# Substitutions in an antibody Fv against the RanBD1 domain

A tryptophan sits on a β-strand of our target, in a site that also offers two phenylalanines, several charged side chains and a loop of mostly small residues. The target is the RanBD1 domain of bovine Ran-specific GTPase-activating protein, and the binder is an antibody Fv.

Target sequence: QFEPIVSLPEQEIKTLEEDEEELFKMRAKLFRFASENDLPEWKERGTGDVKLLKHKEKGTIRLLMRRDKTLKICANHYITPMMELKPNAGSDRAWVWNTHADFADECPKQELLAIRFLNAENAQKFKTKFEECRKEIEE

Starting Fv: VH: QVQLQESGPGLVKPSQTLSLTCSFSGFSLSTKGSAVGWIRQPSGKGLEWLAHIFWNDDKLYNPSLKSRLTISKDTSKNQVSLKITSVTAADTAVYFCARSRGYSGIMESWGQGTLVTVSS VL: DIQMTQSTSSLSASVGDRVTITCRASQSINGWLNWYQQKPGKAVKLLIYWASRLYSGVPSRFSGSGSGTDYTLTISSLQQEDFATYFCQQGSLDTYTFGQGTKLEIK

Here is the predicted structure of the unmutated complex.
């Protein structure tokens, strides 16, 4: 029995990724720290591919992540020199960082984000590339 | 009212697989953010977290035991199961299940526990 | 892996005393720290979550504080029913870890 192929519409949709070079892509789960209720918690924000994208002309680098199936953006922000990936305590496969302006929603939001990978090797590959990008922007 | 009850075999021989079931009421694992976990306590010792399972079928395991643990759920029956393979005397403990919400590991409601003894 | 250390395994006190129980994380956990009470023959009870938030139905004599790696549970005026074992526990997106426990006994 063959598996059905999920076919995305073949439409020319402006994703802005056409002007960007893909530096990194990896499957991950994204969390957002939520303190709106009496019970602060990490809420799942999306599962899919996280990408690091460099603009071919501007040289800016952003982190972009889309959810599986819906392809809705769940993270979208520039890499800045001040960003620092910190381990999620007790995990060797999850990173935490702050962003001042994530554009996944209609308005930019300051977010505390966490990302968890399949395993420690994948998490380390992401950290290495993220740090390379951060240092490149710092220059 | 949230209630959780563990059930297990009581006695298991070394090298066999230990199977545990948590039956619960007063909440559903179909609710977004809902989770159930397993914790054990050997006699006279502290608590050791084993595994968690979430409404979206995401799973977390204690890394020192991960190769021996399998957690699963049956949402329609309000049950969560844990299997521990290749048991030894070190697996003798009281086993608890607990309800939590979110990924912070806040374990709001606990069952009373079930004793499992590993002996030949 | 993160380790949670409760340096005092047993503590003796009298009814009416102010009691402080400490918990140290091997690395910063940014306040992701819960406290539990365990009595023989009873279900474990959540007391404090997110370092300092009092869980519903828990008496106000219990409080929690701390940040970074150092956390405390305080009982402001000890009652007879408070003699129990107390555990701290950290939560991450991947793993949860309990301290070894501190048994609070009658002096």
């Amino acid at each position: 029995q063959f598996e059905p192929i999920v076919s995305l519409p073949e439409q020319e949709i402006k994703t802005l990724e056409e002007d960007e070079e893909e530096l990194f892509k990896m499957r991950a789960k994204l969390f957002r720290f939520a303190s709106e209720n009496d019970l602060p918690e990490w809420k799942e924000r999306g599962t899919g591919d996280v990408k690091l994208l460099k603009h071919k002309e501007k040289g800016t680098i952003r982190l972009l992540m889309r959810r599986d199936k819906t392809l809705k953006i769940c993270a979208n922000h520039y890499i800045t020199p001040m960003m620092e990936l910190k381990p999620n305590a007790g995990s060797d496969r999850a990173w935490v960082w702050n962003t001042h302006a994530d554009f996944a929603d209609e308005c930019p939001k300051q977010e505390l984000l966490a990302i968890r990978f399949l395993n420690a090797e994948n998490a380390q590959k992401f950290k290495t590339k993220f740090e390379e990008c951060r240092k490149e922007i710092e220059e | 009212q949230v209630q959780l009850q563990e059930s297990g075999p009581g006695l298991v021989k070394p090298s066999q697989t230990l199977s545990l079931t948590c039956s619960f009421s007063g909440f559903s694992l179909s609710t977004k953010g809902s989770a159930v976990g397993w914790i054990r306590q050997p006699s006279g010792k502290g608590l050791e977290w084993l595994a968690h399972i979430f409404w979206n079928d995401d799973k977390l395991y204690n890394p020192s035991l991960k190769s021996r643990l399998t957690i699963s759920k049956d949402t329609s029956k309000n049950q969560v199961s844990l299997k521990i393979t290749s048991v030894t005397a070190a697996d003798t403990a009281v086993y608890f299940c607990a309800r939590s919400r979110g990924y912070s590991g806040i374990m709001e409601s606990w069952g009373q526990g079930t004793l499992v003894t590993v002996s030949s | 892996d993160i380790q949670m250390t409760q340096s005092t395994s047993s503590l003796s006190a009298s009814v009416g005393d102010r009691v402080t129980i400490t918990c140290r994380a091997s690395q910063s956990i940014n306040g992701w720290l819960n406290w539990y009470q365990q009595k023989p023959g009873k279900a474990v009870k959540l007391l404090i979550y997110w370092a300092s938030r009092l869980y519903s139905g828990v008496p106000s004599r219990f409080s929690g504080s701390g940040s970074g790696t150092d956390y405390t549970l305080t009982i402001s005026s000890l009652q007879q029913e408070d003699f129990a074992t107390y555990f701290c526990q950290q939560g991450s997106l991947d793993t949860y870890t309990f301290g070894q426990g501190t048994k609070l006994e009658i002096k």

Every structure and binding outcome here is predicted by computation, not measured. Numbering runs sequentially along each chain, and binder residues are marked heavy or light. Each variant is compared with the parent sequence, meaning the best design so far.

## Heavy G102Y

Q: Does heavy G102Y improve, impair or maintain binding?

A: It likely impairs it slightly. In CDR-H3, the glycine only grazes target Glu41, whereas tyrosine rests against it. Light Arg53, however, leaves target Pro40, so the added packing may carry a cost elsewhere.

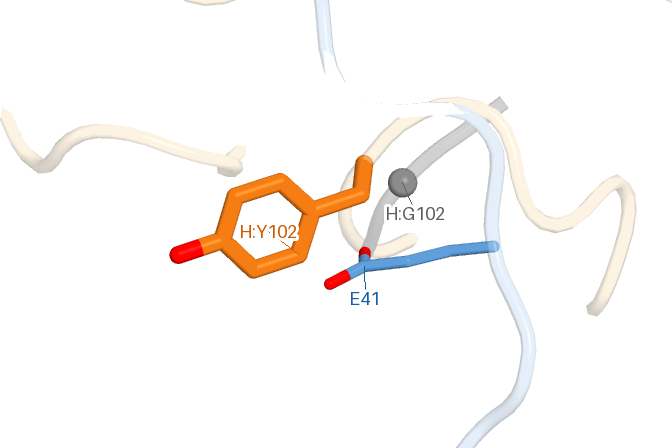
Heavy G102Y beside target Glu41, with the old side chain gray, the new one orange and target residues blue. Only one of the repeated predictions is pictured each time, with dashes for its possible hydrogen bonds; the text goes by what most predictions agree on, which may be fewer bonds.

## Light W32Y

Q: Does light W32Y undermine what the parent sequence does well?

A: No, it is predicted to keep pace, though it is not adopted. This CDR-L1 tryptophan spans target Phe33, Glu41 and Trp42. Tyrosine holds only Trp42 but adds a hydrogen bond to it, perhaps compensating for the smaller ring.

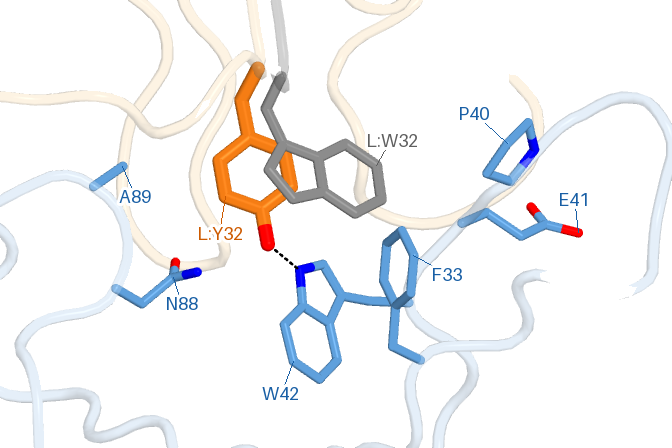
Light W32Y with target Phe33, Pro40, Glu41 and Trp42.

## Light W50V

Q: Would you expect light W50V to destabilise the complex?

A: Yes, the complex is likely destabilised. The CDR-L2 tryptophan lies against target Phe33 and Pro40, while valine finds no lasting partner. Valine is hydrophobic too, but apparently lacks the reach of a broad ring.

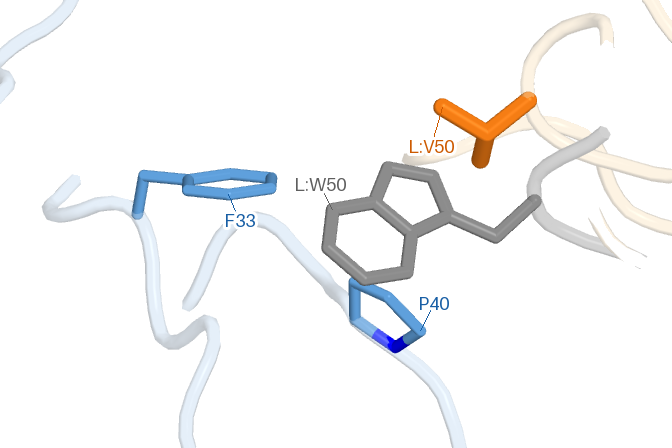
Light W50V with target Phe33 and Pro40.

## Heavy G102Y and light L93F

Q: Is the variant with heavy G102Y and light L93F worse at binding?

A: Yes, it is predicted to be far worse. In CDR-L3, light Leu93 nestles among target Phe31, Trp42 and Asn88. The variant cannot be placed reliably, so its contacts are unknown. Since heavy G102Y alone costs little, suspicion falls on the phenylalanine or the combination.

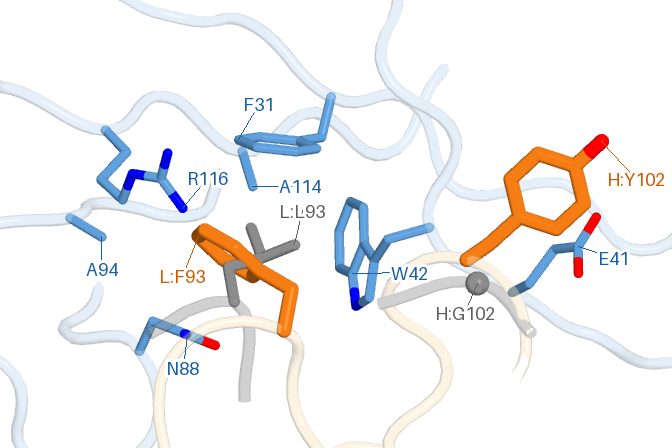
Light L93F and heavy G102Y with target Phe31, Glu41, Trp42 and Asn88.

## Heavy D58E and light W32F

Q: What is your estimate for heavy D58E with light W32F: better, worse or unchanged binding?

A: Likely worse. The longer CDR-H2 acid keeps the salt bridge to target Arg116. The phenylalanine holds target Trp42 and reaches Ala89 but gives up Phe33 and Glu41. Neither substitution can be blamed alone.

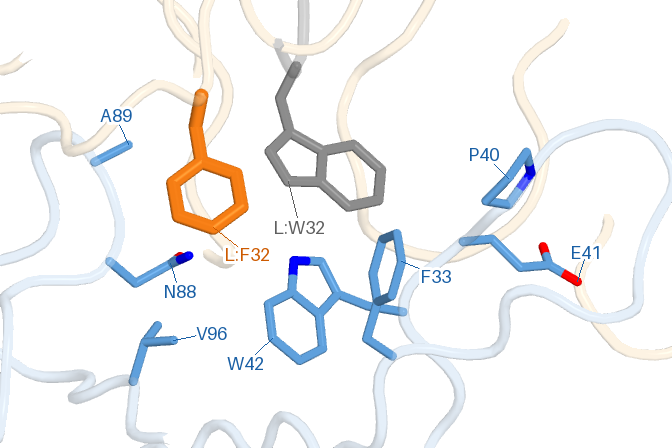
Light W32F with target Phe33, Glu41, Trp42 and Ala89.

## Light W32F and L93F

Q: Do light W32F and L93F undermine the parent sequence's hold?

A: Yes, the model says they do. Light Phe32 loses target Glu41. Light Phe93 touches more of the target than leucine does, but its backbone hydrogen bonds to target Asn88 and Arg116 disappear. The extra bulk may displace the loop.

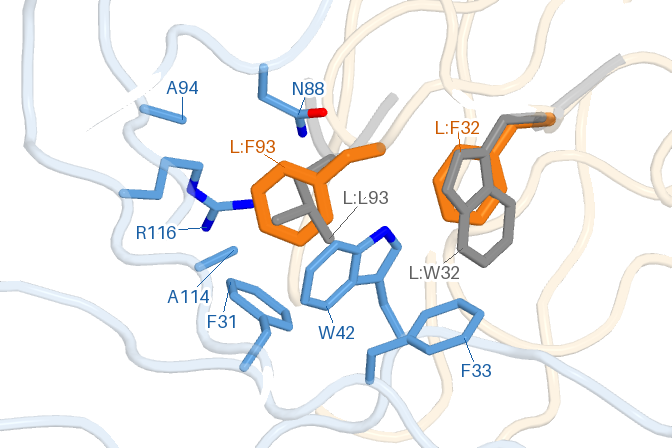
Light L93F and W32F with target Phe31, Phe33, Trp42, Asn88 and Arg116.

## Heavy E108T

Q: Should heavy E108T destabilise the complex?

A: No, stability likely stays about the same, and the parent sequence stands. Neither glutamate nor threonine at this CDR-H3 position engages the target steadily, so removing the charge seems to achieve little by itself.

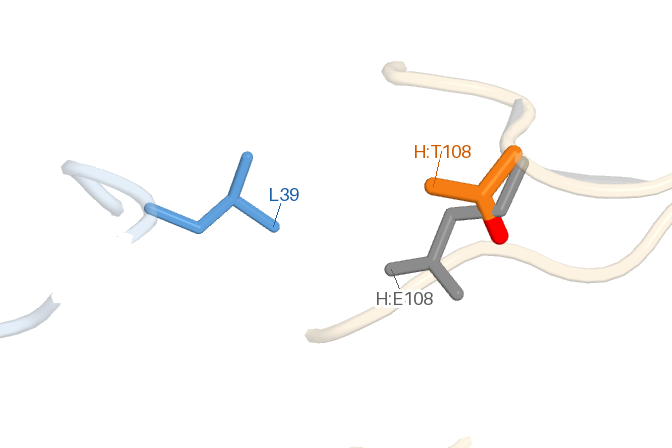
Heavy E108T with target Leu39.

## Light S28L

Q: Is the light S28L variant a poorer binder?

A: No, it is predicted to be about equivalent, and serine stays. Both side chains merely brush target Ala89 from CDR-L1, probably leaving leucine little surface to bury.

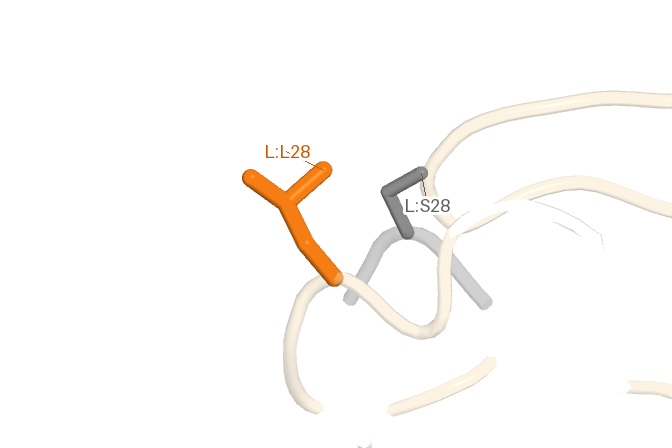
Light S28L, with no target residue near enough to draw.

## Light S92N

Q: Will light S92N improve, impair or maintain binding?

A: It likely maintains it, and is not carried forward. The CDR-L3 serine hydrogen-bonds to the backbone of target Ala89, and asparagine bonds to that of Asn88 as well. Losses elsewhere, including light Trp50 against target Phe33, may cancel the gain.

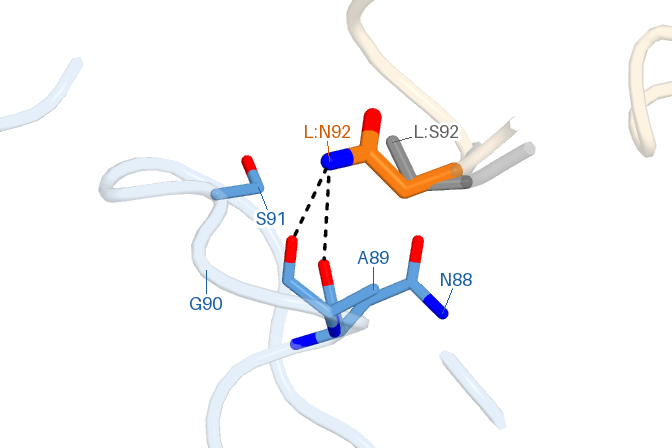
Light S92N with the target loop from Asn88 to Ser91.

## Light Y49D and S92K

Q: Do light Y49D and S92K undermine the existing interface?

A: Yes, severely, by prediction. In the parent sequence, light Tyr49 in the framework leans on target Leu39, and light Ser92 bonds to the target loop. No dependable arrangement emerges for the variant. Charges are costly to bury, which could matter at either position.

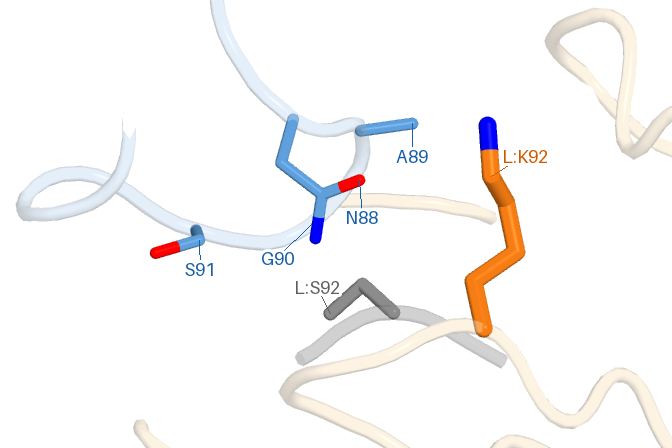
Light S92K with target Asn88, Ala89, Gly90 and Ser91.

## Heavy E108F

Q: Would you expect heavy E108F to destabilise the complex?

A: No, the complex is likely stabilised, and this becomes the parent sequence. Where glutamate has no steady contact, phenylalanine just reaches target Leu39. Heavy Tyr103 also meets target Trp42, and light Arg53 forms a salt bridge with target Asp38. Since threonine makes little difference here, the ring may help by settling its neighbours.

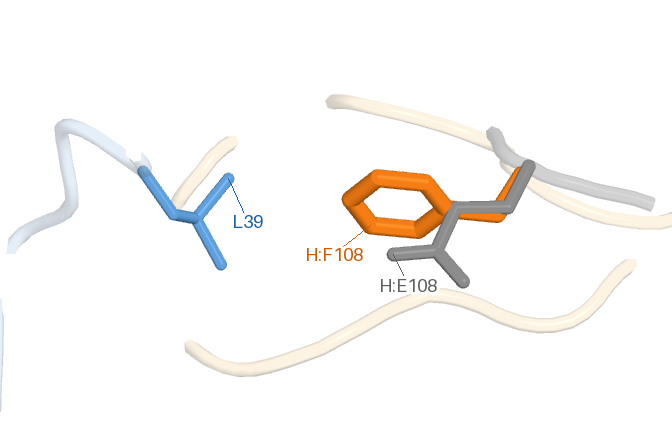
Heavy E108F with target Leu39.

## Heavy S100T and light G31N

Q: Is the variant with heavy S100T and light G31N worse than this parent sequence?

A: No, it is predicted to bind better, and both are kept. Neither position, in CDR-H3 and CDR-L1 respectively, holds the target before or after. Elsewhere, light Ser92 gains a hydrogen bond to target Trp42. Altered loop shape is a plausible cause, but the credit cannot be divided.

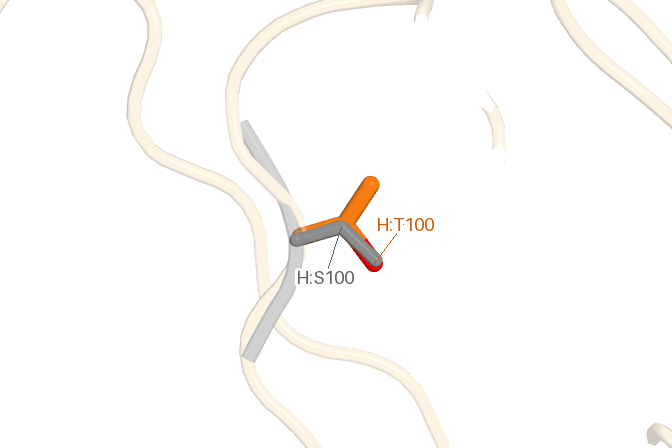
Heavy S100T, with no target residue close enough to show.

## Heavy K59T

Q: Does heavy K59T strengthen, weaken or preserve binding?

A: It likely preserves it, and lysine stays. This CDR-H2 position has no persistent target partner with either residue. The salt bridge from light Arg53 to target Asp38 drops out without evident net cost.

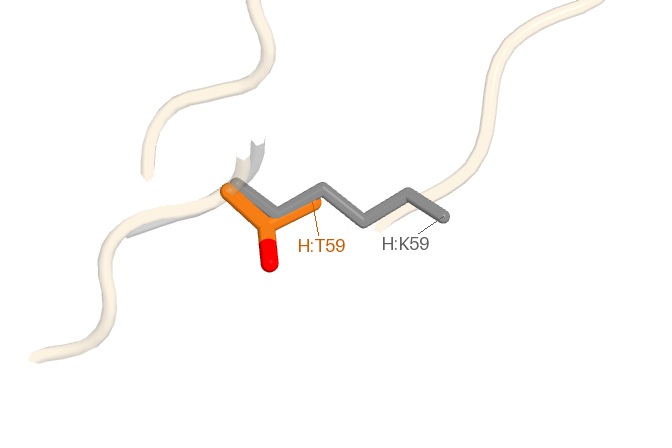
Heavy K59T, with no target residue within drawing range.

## Heavy N56D

Q: Does heavy N56D undermine what already works?

A: Yes, a slight setback is predicted. The CDR-H2 asparagine hydrogen-bonds to target Glu44, whereas aspartate pairs with target Lys29. Swapping a hydrogen-bond donor for a negative charge near that glutamate may cost more than the salt bridge returns.

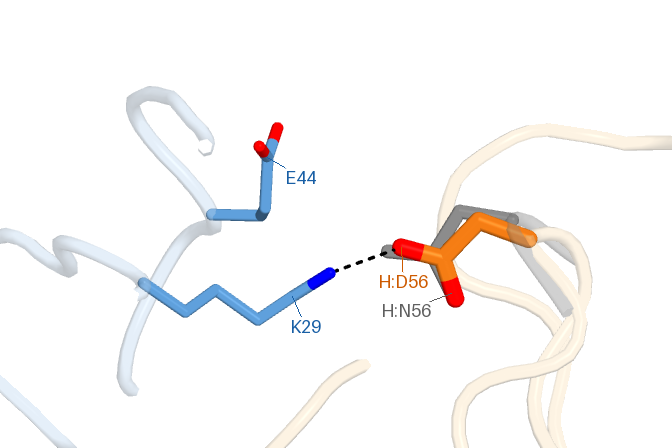
Heavy N56D with target Lys29 and Glu44.

## Light I29V

Q: Would light I29V destabilise the complex?

A: No, the complex is likely a little more stable, and valine joins the parent sequence. Both CDR-L1 side chains sit against target Ala89, so the local contact does not explain the gain. Light Asp94 is no longer close to target Asp92, which may ease repulsion.

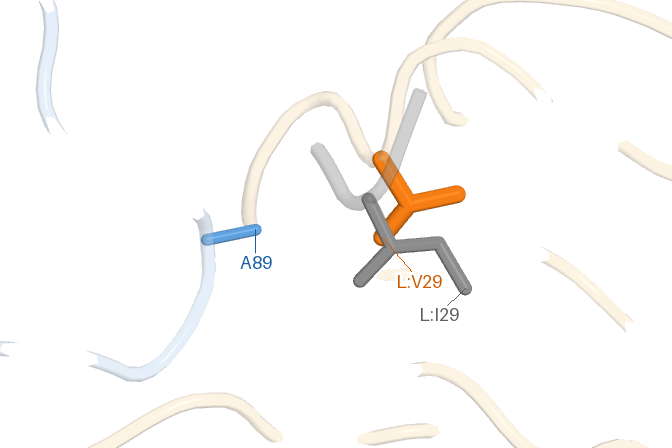
Light I29V with target Ala89.

## Light L93Y

Q: Is the light L93Y variant worse at binding?

A: Yes, far worse in the prediction. Leucine fits against target Phe31, Trp42 and Asn88 while its backbone bonds to target Arg116. With tyrosine, the model finds no trustworthy placement, suggesting that the space cannot take a long ring with a polar tip.

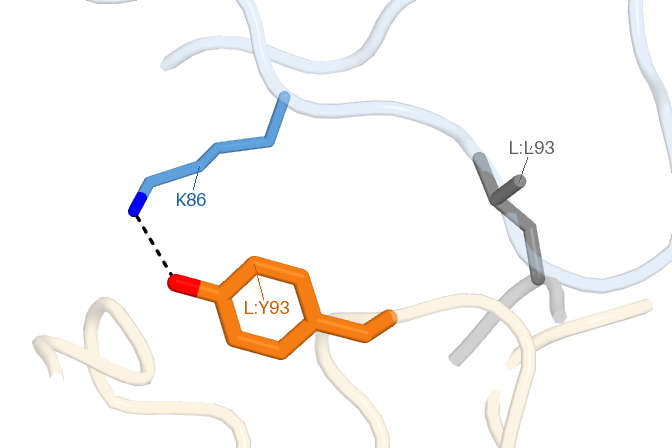
Light L93Y with target Lys86, the old binder laid onto the new pose.

## Light W32N and T95S

Q: Do light W32N and T95S together improve, impair or maintain binding?

A: They likely impair it greatly. Light Trp32 covers target Phe33, Pro40, Glu41 and Trp42, and light Thr95 in CDR-L3 bonds to the backbone of target Gly90. Neither replacement keeps a steady contact, and heavy Tyr103 lets go of target Trp42. Both losses may contribute.

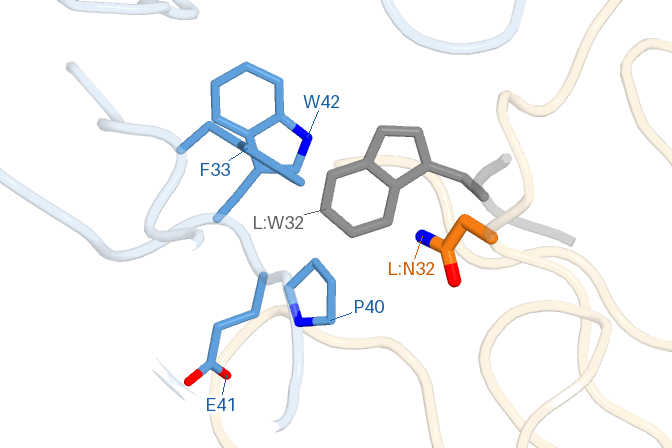
Light W32N with target Phe33, Pro40, Glu41 and Trp42.

## Heavy D58E and light L93I

Q: Do heavy D58E and light L93I undermine the parent sequence's fit?

A: Yes, weaker binding is predicted. Glutamate retains the salt bridge to target Arg116 and adds contact with target Lys29, while isoleucine keeps leucine's partners. These contacts do not explain the decline or show which substitution causes it.

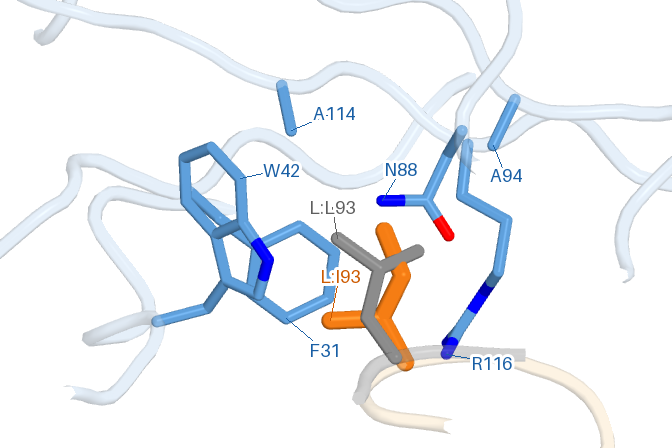
Light L93I with target Phe31, Trp42, Asn88 and Arg116.

## Heavy S100T and E108F with light I29V and G31N

The best design overall carries these four substitutions and is predicted to bind far better than the starting Fv, with a confidently modelled interface.

Final Fv: VH: QVQLQESGPGLVKPSQTLSLTCSFSGFSLSTKGSAVGWIRQPSGKGLEWLAHIFWNDDKLYNPSLKSRLTISKDTSKNQVSLKITSVTAADTAVYFCARTRGYSGIMFSWGQGTLVTVSS VL: DIQMTQSTSSLSASVGDRVTITCRASQSVNNWLNWYQQKPGKAVKLLIYWASRLYSGVPSRFSGSGSGTDYTLTISSLQQEDFATYFCQQGSLDTYTFGQGTKLEIK

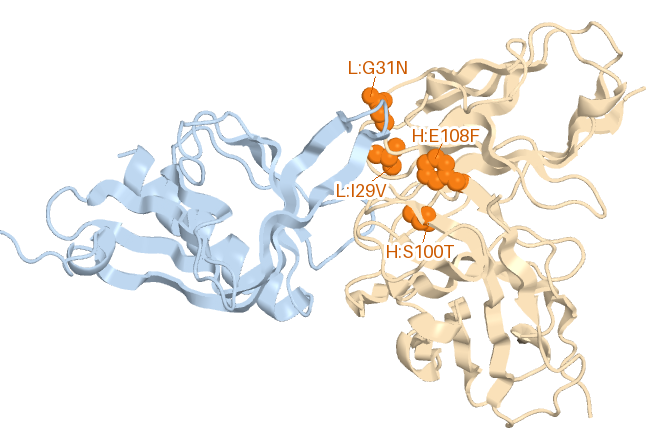
The whole final complex, with the target pale blue, the binder pale orange and the changed side chains as orange spheres.

## What this target wants from a binder

The predictions favor broad aromatic side chains over the target's Phe33, Pro40 and Trp42. Light Trp32 and Trp50 supply them, and tyrosine is tolerated at light 32. Heavy Tyr103 and light Leu93 both meet target Phe31 and Trp42. Leucine is preferred at light 93: every variant replacing it fares worse, although only tyrosine is tested alone.

Around this core, the models favor phenylalanine at heavy 108 beside target Leu39 and, slightly, valine at light 29 beside target Ala89. Heavy Thr100 and light Asn31 are favored as a pair, apparently indirectly. The preferred design also matches polar partners: heavy Asn56 with target Glu44, heavy Asp58 with target Arg116, light Arg53 with target Asp38, and light Asp94 with target Arg93. Small, neutral hydrogen-bonding residues at light 92 and 95 engage the target's Asn88–Gly90 stretch.

The predictions argue against rings at light 93, a small side chain at light 50 and, mildly, aspartate at heavy 56 or tyrosine at heavy 102. Paired substitutions also caution against charges at light 49 and 92, shrinking light 32 and 95 together, and lengthening heavy Asp58. Added contact alone is a poor guide to predicted binding, so judge each substitution by what the whole interface retains.